The binder covers a largely helical surface of a bacterial BlaI family transcriptional regulator, where hydrophobic patches lie among charged side chains. It is a three-helix minibinder of 68 residues. All structures and binding outcomes described here are computed, and experiments might show otherwise.

Target sequence: MAKSKLLPLAEGQLEIMEIVWKGGEVTVGEVWKALSARRRVARNTVQTTLQRLKEQGWLHSRTDSHAHRYRAAVPREATVRNMLRRLVDVVFSGSTEGLLAALLDRRTVSPEEAARIRTLIDRAERKRP

Starting binder sequence: LNFSPAERKAVKNLAKLVREGDEEVLDLRIEVLGLDPSPEEKRLLHRVFRRALIRMGERVRAEDAAAQ

Modelled complex:
Amino acid sequence: MAKSKLLPLAEGQLEIMEIVWKGGEVTVGEVWKALSARRRVARNTVQTTLQRLKEQGWLHSRTDSHAHRYRAAVPREATVRNMLRRLVDVVFSGSTEGLLAALLDRRTVSPEEAARIRTLIDRAERKRP
Amino acid sequence: LNFSPAERKAVKNLAKLVREGDEEVLDLRIEVLGLDPSPEEKRLLHRVFRRALIRMGERVRAEDAAAQ
């Protein structure tokens, strides 16, 4: 297969990826310690999740004489961009104006805020070659 | 909004990140949209995008709960 997209991260998987991105290269124990500061989780559950993330293409691993170590195969920036693009592709067919119009059509944005954002969008469009 | 399962995960993840104070999501959204804000305009965009993502995440979570 010349090209494929990664499956979307579940919330628990994103939580683990955040730890890996911050740590660079981490062991199961390091991930388990970080998660345990936030919620109760079994070490074996963490180990299984890391292995699944590796199988899905989110992580690479290596083994040294002391431990399995995991690092991210996909940078955080790319992951966030992909999530943002999924929303654009579905709602607006890649249109910047379409995306902002949908976000600005409700009680989320005041008329004054909407007007200022539209001015900013118009300015950005005029600057493009 | 009609989201696929993949898109629902993306919305929930983005909403969680911005609710926890992440600014990289907001900066990347500005970049993806091709915007060139002044510092004041950037603060405005951050406020609006954060509100929008959080509200969208709330909607998705409410829909998921109703479907149980």

Each trial alters the incumbent, the best design so far, and its substitutions are carried forward only if they improve on it. Residues belong to the binder unless assigned to the target.

Trial 1 evaluates valine in place of Leu17, and the result is predicted to bind far more loosely than the starting design. From helix 1, leucine rests against target Leu14 and Glu18, whereas valine only grazes target Glu18, Arg76 and Val80. The shorter side chain probably cannot fill this space.

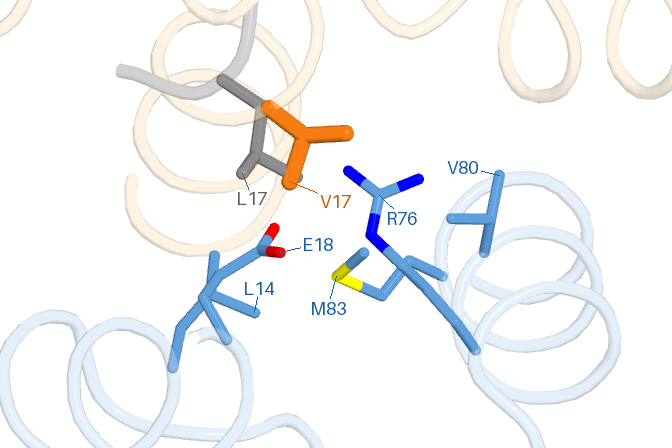
Valine (orange) in place of Leu17 (gray), with target Leu14, Glu18, Arg76 and Val80 (blue). The close-ups each come from a single predicted structure, whose polar contacts are dashed; a bond that most other predictions lack is treated as absent in the text.

With alanine in place of Val32, predicted affinity is maintained, and the incumbent stays. This helix 2 valine merely brushes target Arg81, and alanine finds no lasting partner, so there seems to be little packing to lose.

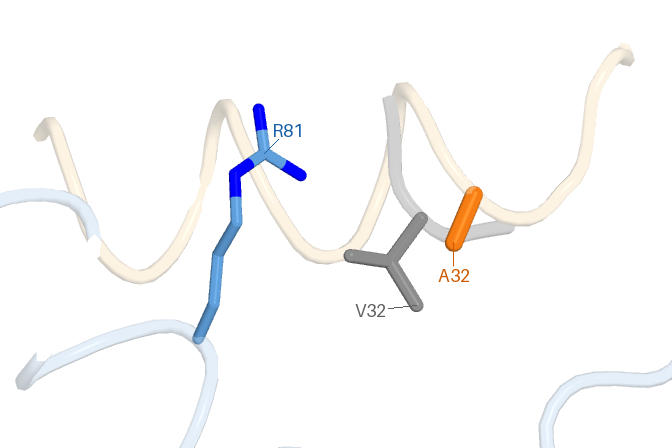
Alanine in place of Val32, beside target Arg81.

The consequence of isoleucine in place of Leu45 is weakened predicted binding. Leucine in helix 3 meets both Ile117 and Leu120 of the target, but isoleucine keeps only the latter. Since the isomers are similarly hydrophobic, the position of the branch probably matters.

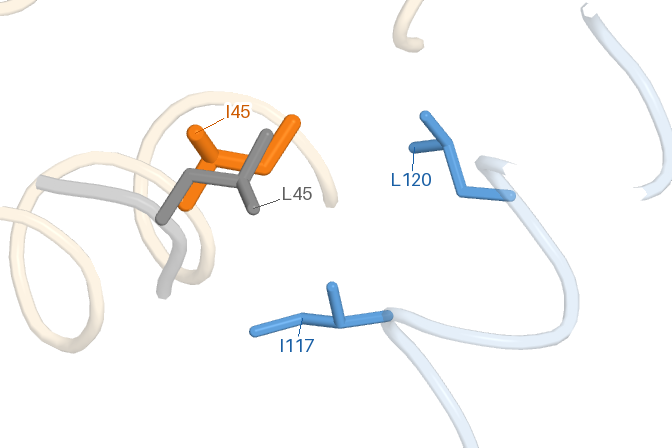
Isoleucine in place of Leu45, with target Ile117 and Leu120.

Trial 4 tests aspartate in place of Glu24, giving a looser predicted binder than the incumbent. The helix 2 glutamate forms a salt bridge with target Arg76, despite lying near target Glu77. Aspartate carries the same charge but hardly reaches the arginine, suggesting that the bridge needs the extra methylene.

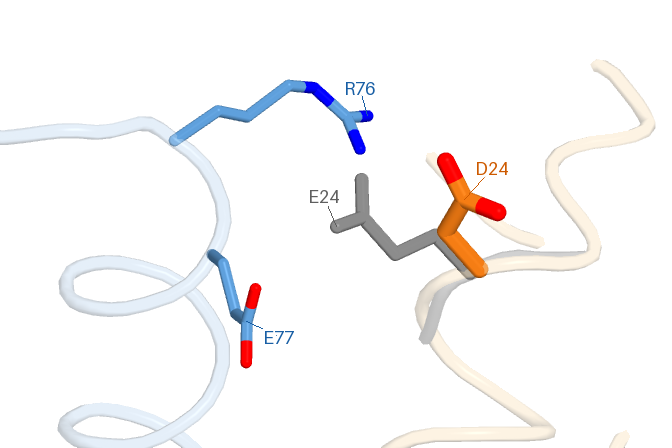
Aspartate in place of Glu24, with target Arg76 and Glu77.

With methionine in place of Asn13, computed affinity decreases. Asparagine in helix 1 hydrogen-bonds to the backbone of target Leu9 and lies against target Leu14 and Met83. Methionine retains only target Leu14, and its greater hydrophobicity apparently cannot make up for the lost bond and packing.

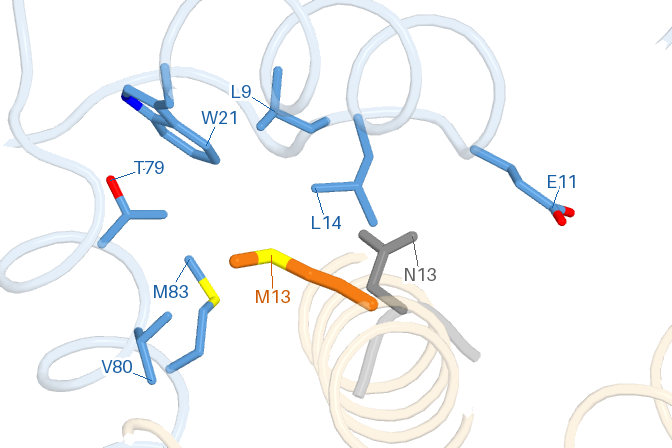
Methionine in place of Asn13, with target Leu9, Leu14 and Met83.

Together, tyrosine in place of Ala6 and methionine in place of Leu14 weaken predicted binding. Both helix 1 positions keep their partners, with tyrosine adding target Arg86 and methionine adding target Leu87, but Asn13 loses target Met83. The extra bulk may disturb neighboring packing, although neither substitution can be blamed separately.

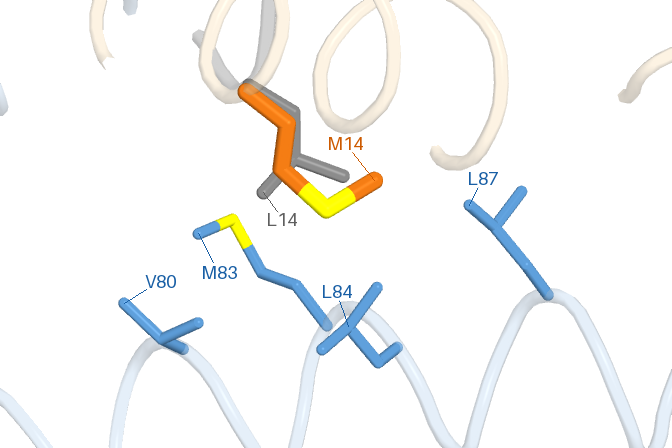
Methionine in place of binder Leu14, with target Met83, Leu84 and Leu87.

Trial 7 combines lysine in place of Leu28 with lysine in place of Arg29, and the variant is predicted to bind far more loosely. In the incumbent's helix 2, Leu28 sits against target Glu77, Val80 and Arg81, and Arg29 against target Leu84. The variant cannot be placed reliably on the target. Putting a charge where leucine packed is a plausible cause, but the two effects are not separated.

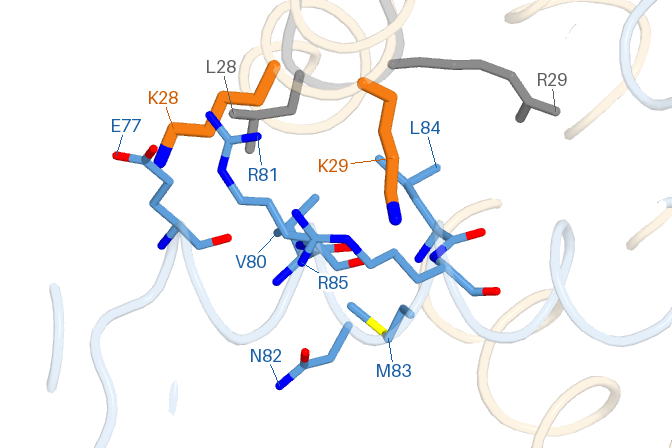
Lysines in place of Leu28 and Arg29, laid onto the incumbent's pose, with target Glu77, Val80, Arg81 and Leu84.

With alanine in place of Glu7, predicted affinity increases, and this variant becomes the incumbent. Both side chains contact target Val90, and neighboring Ala6 now reaches target Arg86. Alanine may suit the nonpolar valine better than a carboxylate does, while also supporting helix 1.

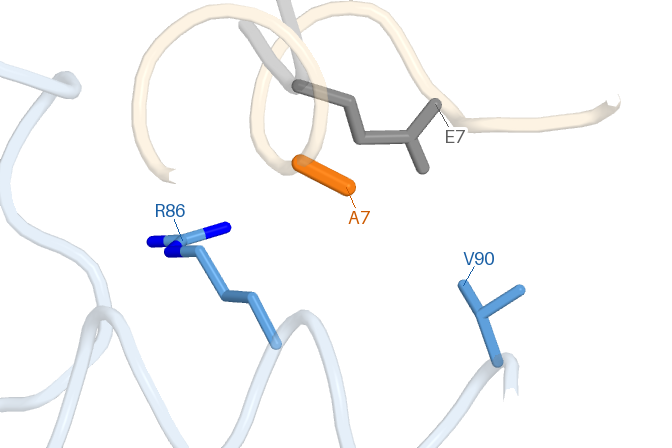
Alanine in place of Glu7, with target Arg86 and Val90.

The consequence of glycine in place of Ala10 is greatly weakened predicted binding. Packing against target Met83 almost disappears, and Leu28 loses target Arg81. Removing the methyl group probably leaves a gap, and glycine may also loosen helix 1.

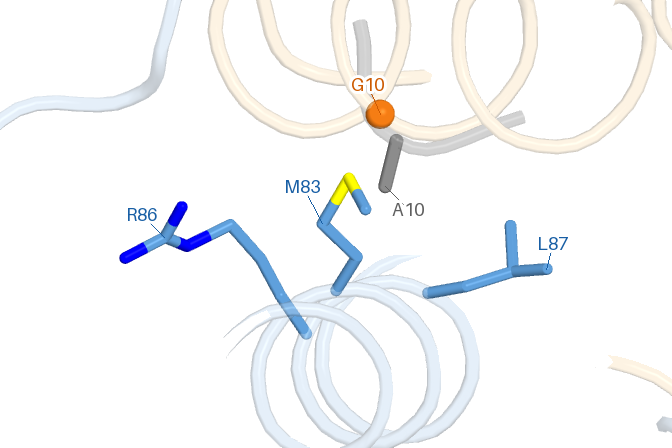
Glycine in place of Ala10, with target Met83, Arg86 and Leu87.

Trial 10 evaluates phenylalanine in place of Arg29, yielding a tighter predicted binder and a new incumbent. Arginine by now contacts target Leu84 and Leu103; phenylalanine keeps both and adds target Leu87. An aromatic ring plausibly fits this leucine cluster better than a charged group.

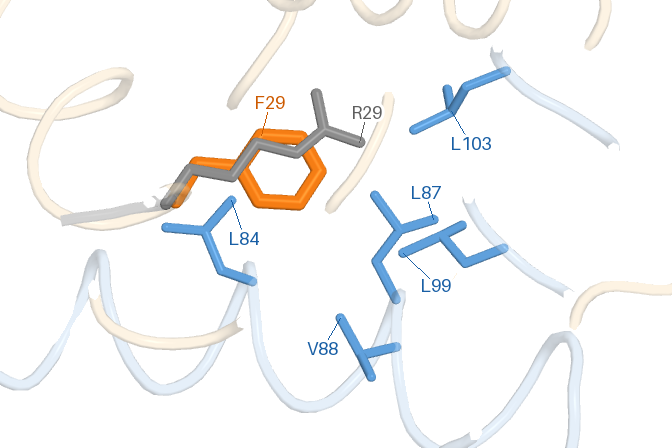
Phenylalanine in place of Arg29, with target Leu84, Leu87 and Leu103.

With arginine in place of Lys42, modelled affinity is maintained. Neither side chain at this helix 3 position engages the target consistently, which probably explains the indifference.

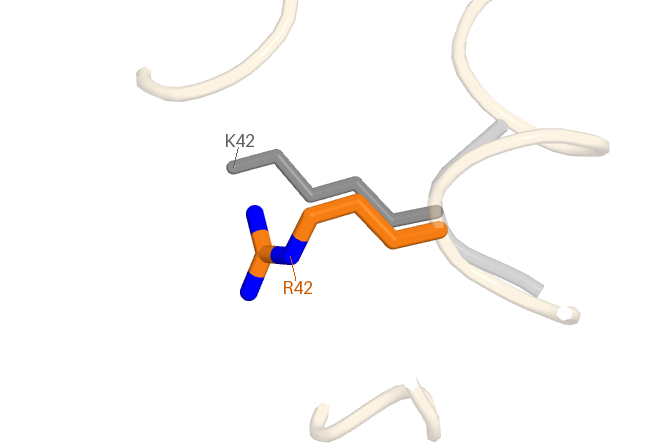
Arginine in place of Lys42, with no target residue near enough to draw.

Tyrosine in place of Arg61 leaves predicted binding preserved. Near the end of helix 3, a salt bridge to target Glu11 gives way to a hydrogen bond and packing with the same residue, apparently an even exchange.

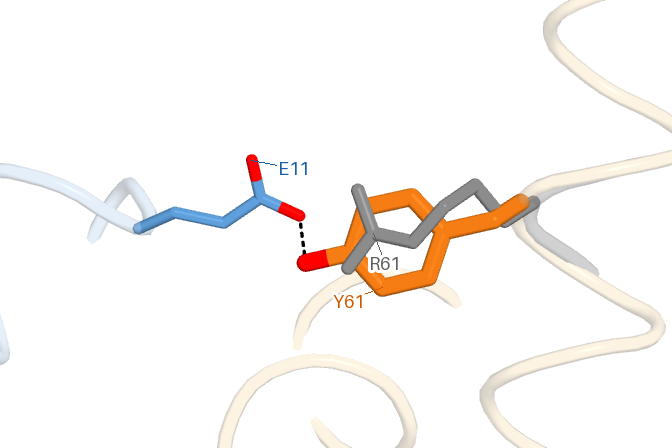
Tyrosine in place of Arg61, beside target Glu11.

Trial 13 tests valine in place of Phe29, and the result is expected to bind more loosely than the incumbent. Valine holds target Leu84 but loses target Leu87 and Leu103. Hydrophobicity alone thus seems insufficient without the size to span the cluster.

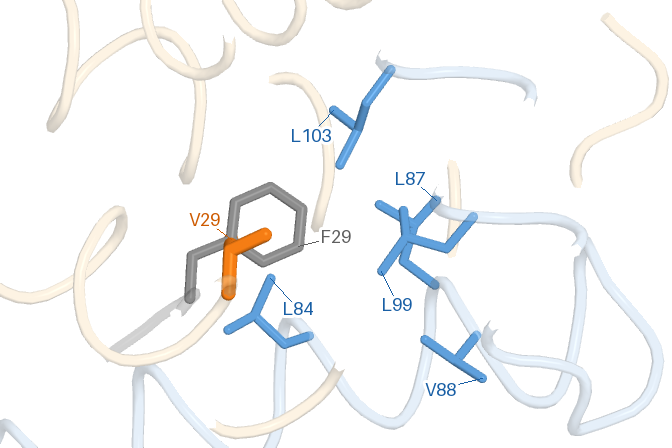
Valine in place of Phe29, with target Leu84, Leu87 and Leu103.

With lysine in place of Arg59, predicted affinity holds steady. The helix 3 salt bridge to target Asp105 disappears, and lysine has no stable partner. The bridge may contribute little, or a new one between Arg47 and target Glu113 may compensate.

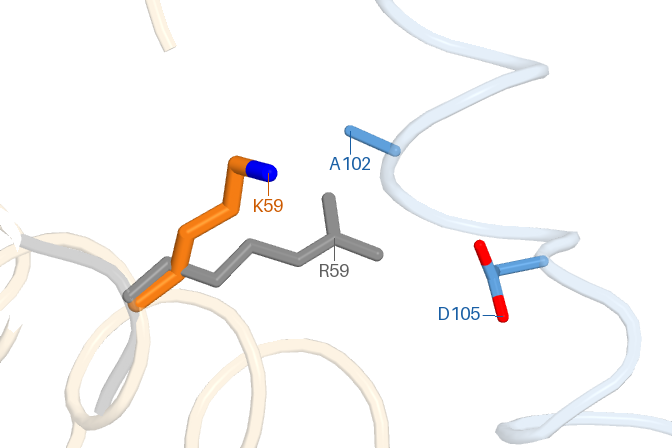
Lysine in place of Arg59, with target Ala102 and Asp105.

The computed consequence of isoleucine in place of Met56 is preserved binding. This helix 3 position keeps target Leu103 and gives up target Leu87, a contact that appears dispensable here.

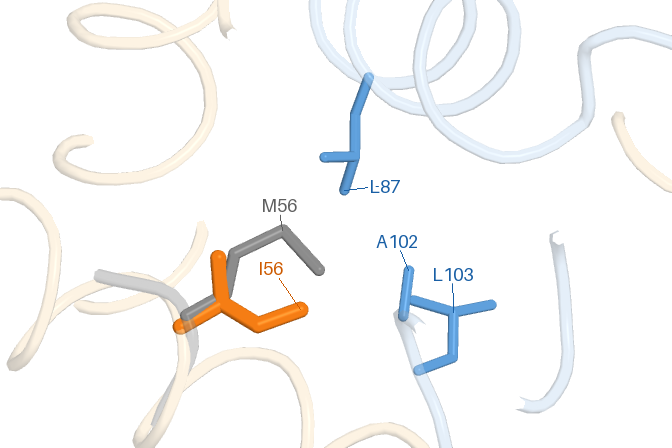
Isoleucine in place of Met56, with target Leu87, Ala102 and Leu103.

Trial 16 pairs alanine in place of Arg55 with glutamate in place of Arg59, and the variant is predicted to bind about as tightly as the incumbent. Alanine sheds both packing and charge repulsion with target Arg107, and only skims target Thr108. Position 59 switches its salt bridge from target Asp105 to target Arg106. Gains and losses may cancel.

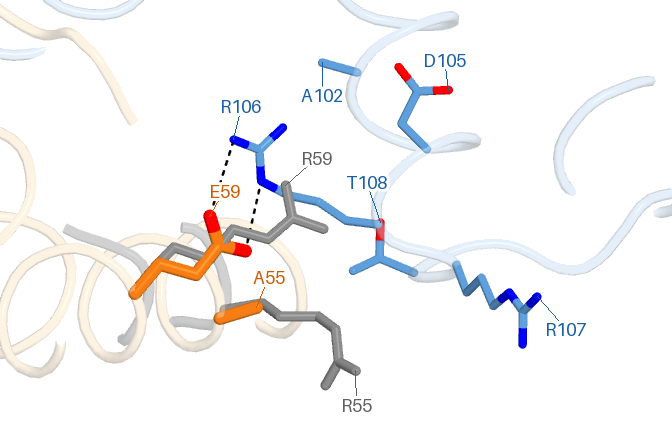
Alanine in place of Arg55 and glutamate in place of Arg59, with target Asp105, Arg106, Arg107 and Thr108.

With isoleucine in place of Leu44, predicted affinity is maintained. The side chain stays against target Glu113 and trades target Arg116 for target Ile117. Finding a replacement partner may explain why isoleucine is tolerated here but not at neighboring position 45.

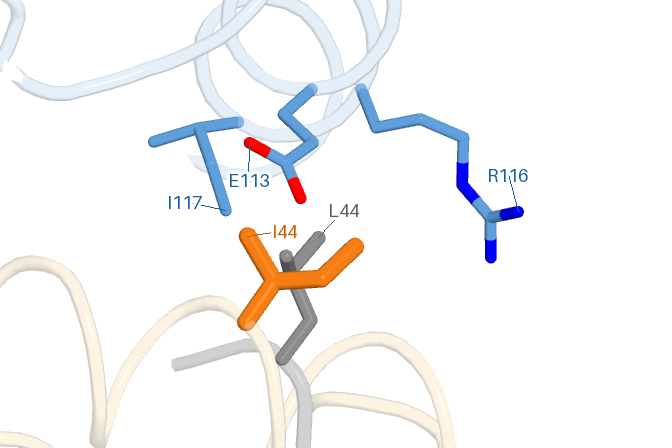
Isoleucine in place of Leu44, with target Glu113, Arg116 and Ile117.

Glutamine in place of Ser38 preserves modelled binding. In the loop before helix 3, either residue makes only glancing contact with target Arg123, consistent with a peripheral role.

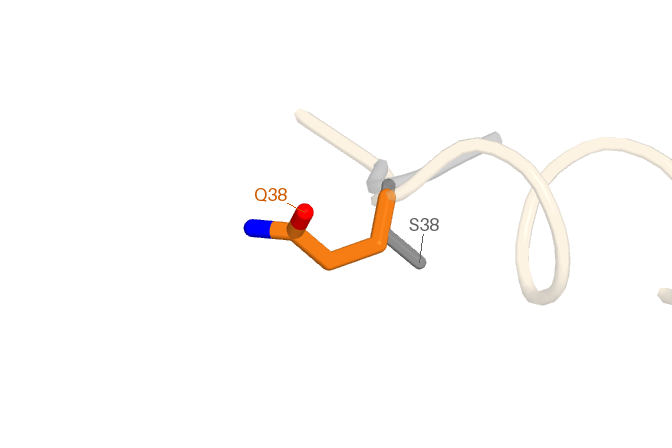
Glutamine in place of Ser38, with no target residue near enough to draw.

Trial 19 evaluates serine in place of Phe3 with asparagine in place of Arg51, and the result is a tighter predicted binder that becomes the incumbent. Position 3, in the N-terminal loop, loses target Leu87. Position 51 loses its salt bridge to target Glu113 and its hydrogen bond to the backbone of target Thr108. These losses do not explain the gain. Adjustments elsewhere may contribute, as Arg47 takes up that backbone bond, Val32 meets target Arg85 and Pro37 meets target Leu120. Neither substitution can be credited alone.

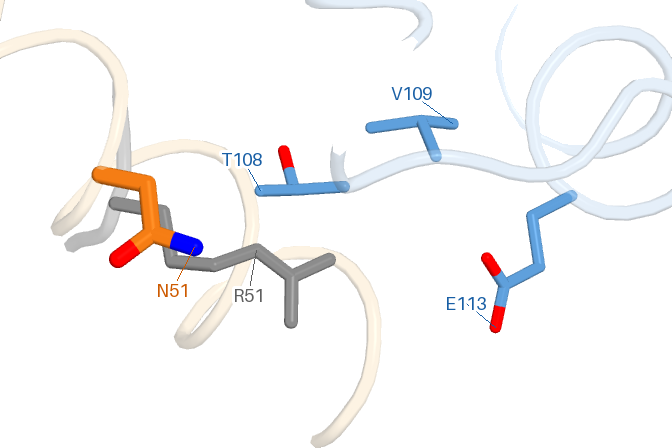
Asparagine in place of Arg51, with target Thr108, Val109 and Glu113.

This incumbent is the best design overall. It carries Ser3, Ala7, Phe29 and Asn51, has a confidently modelled interface, and is predicted to bind far better than the starting design.

Final binder sequence: LNSSPAARKAVKNLAKLVREGDEEVLDLFIEVLGLDPSPEEKRLLHRVFRNALIRMGERVRAEDAAAQ

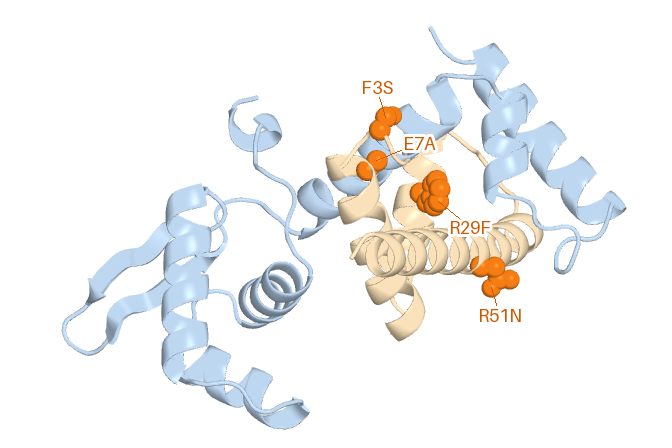
The final complex, with the target pale blue, the binder pale orange and side chains that differ from the start as orange spheres.

Against this target, the predictions favor closely fitted nonpolar side chains on all three helices. These include alanine at position 7 against target Val90, alanine at 10 against target Met83, and leucine at 17 against target Leu14 and Glu18. They also include a large aromatic ring at 29 among target Leu84 and Leu103, leucine at 45 across target Ile117 and Leu120, and probably leucine at 28. The favored polar anchors are Asn13, bonded to the backbone of target Leu9, and Glu24, long enough to reach target Arg76.

Positions 32, 38, 42, 44, 55, 56, 59 and 61 accept the substitutions tried without clear benefit. The predictions argue against shortening positions 10, 17, 24 or 29, moving the branch at 45, and removing the hydrogen-bonding group at 13. They also disfavor tyrosine at 6 combined with methionine at 14, and paired lysines at 28 and 29.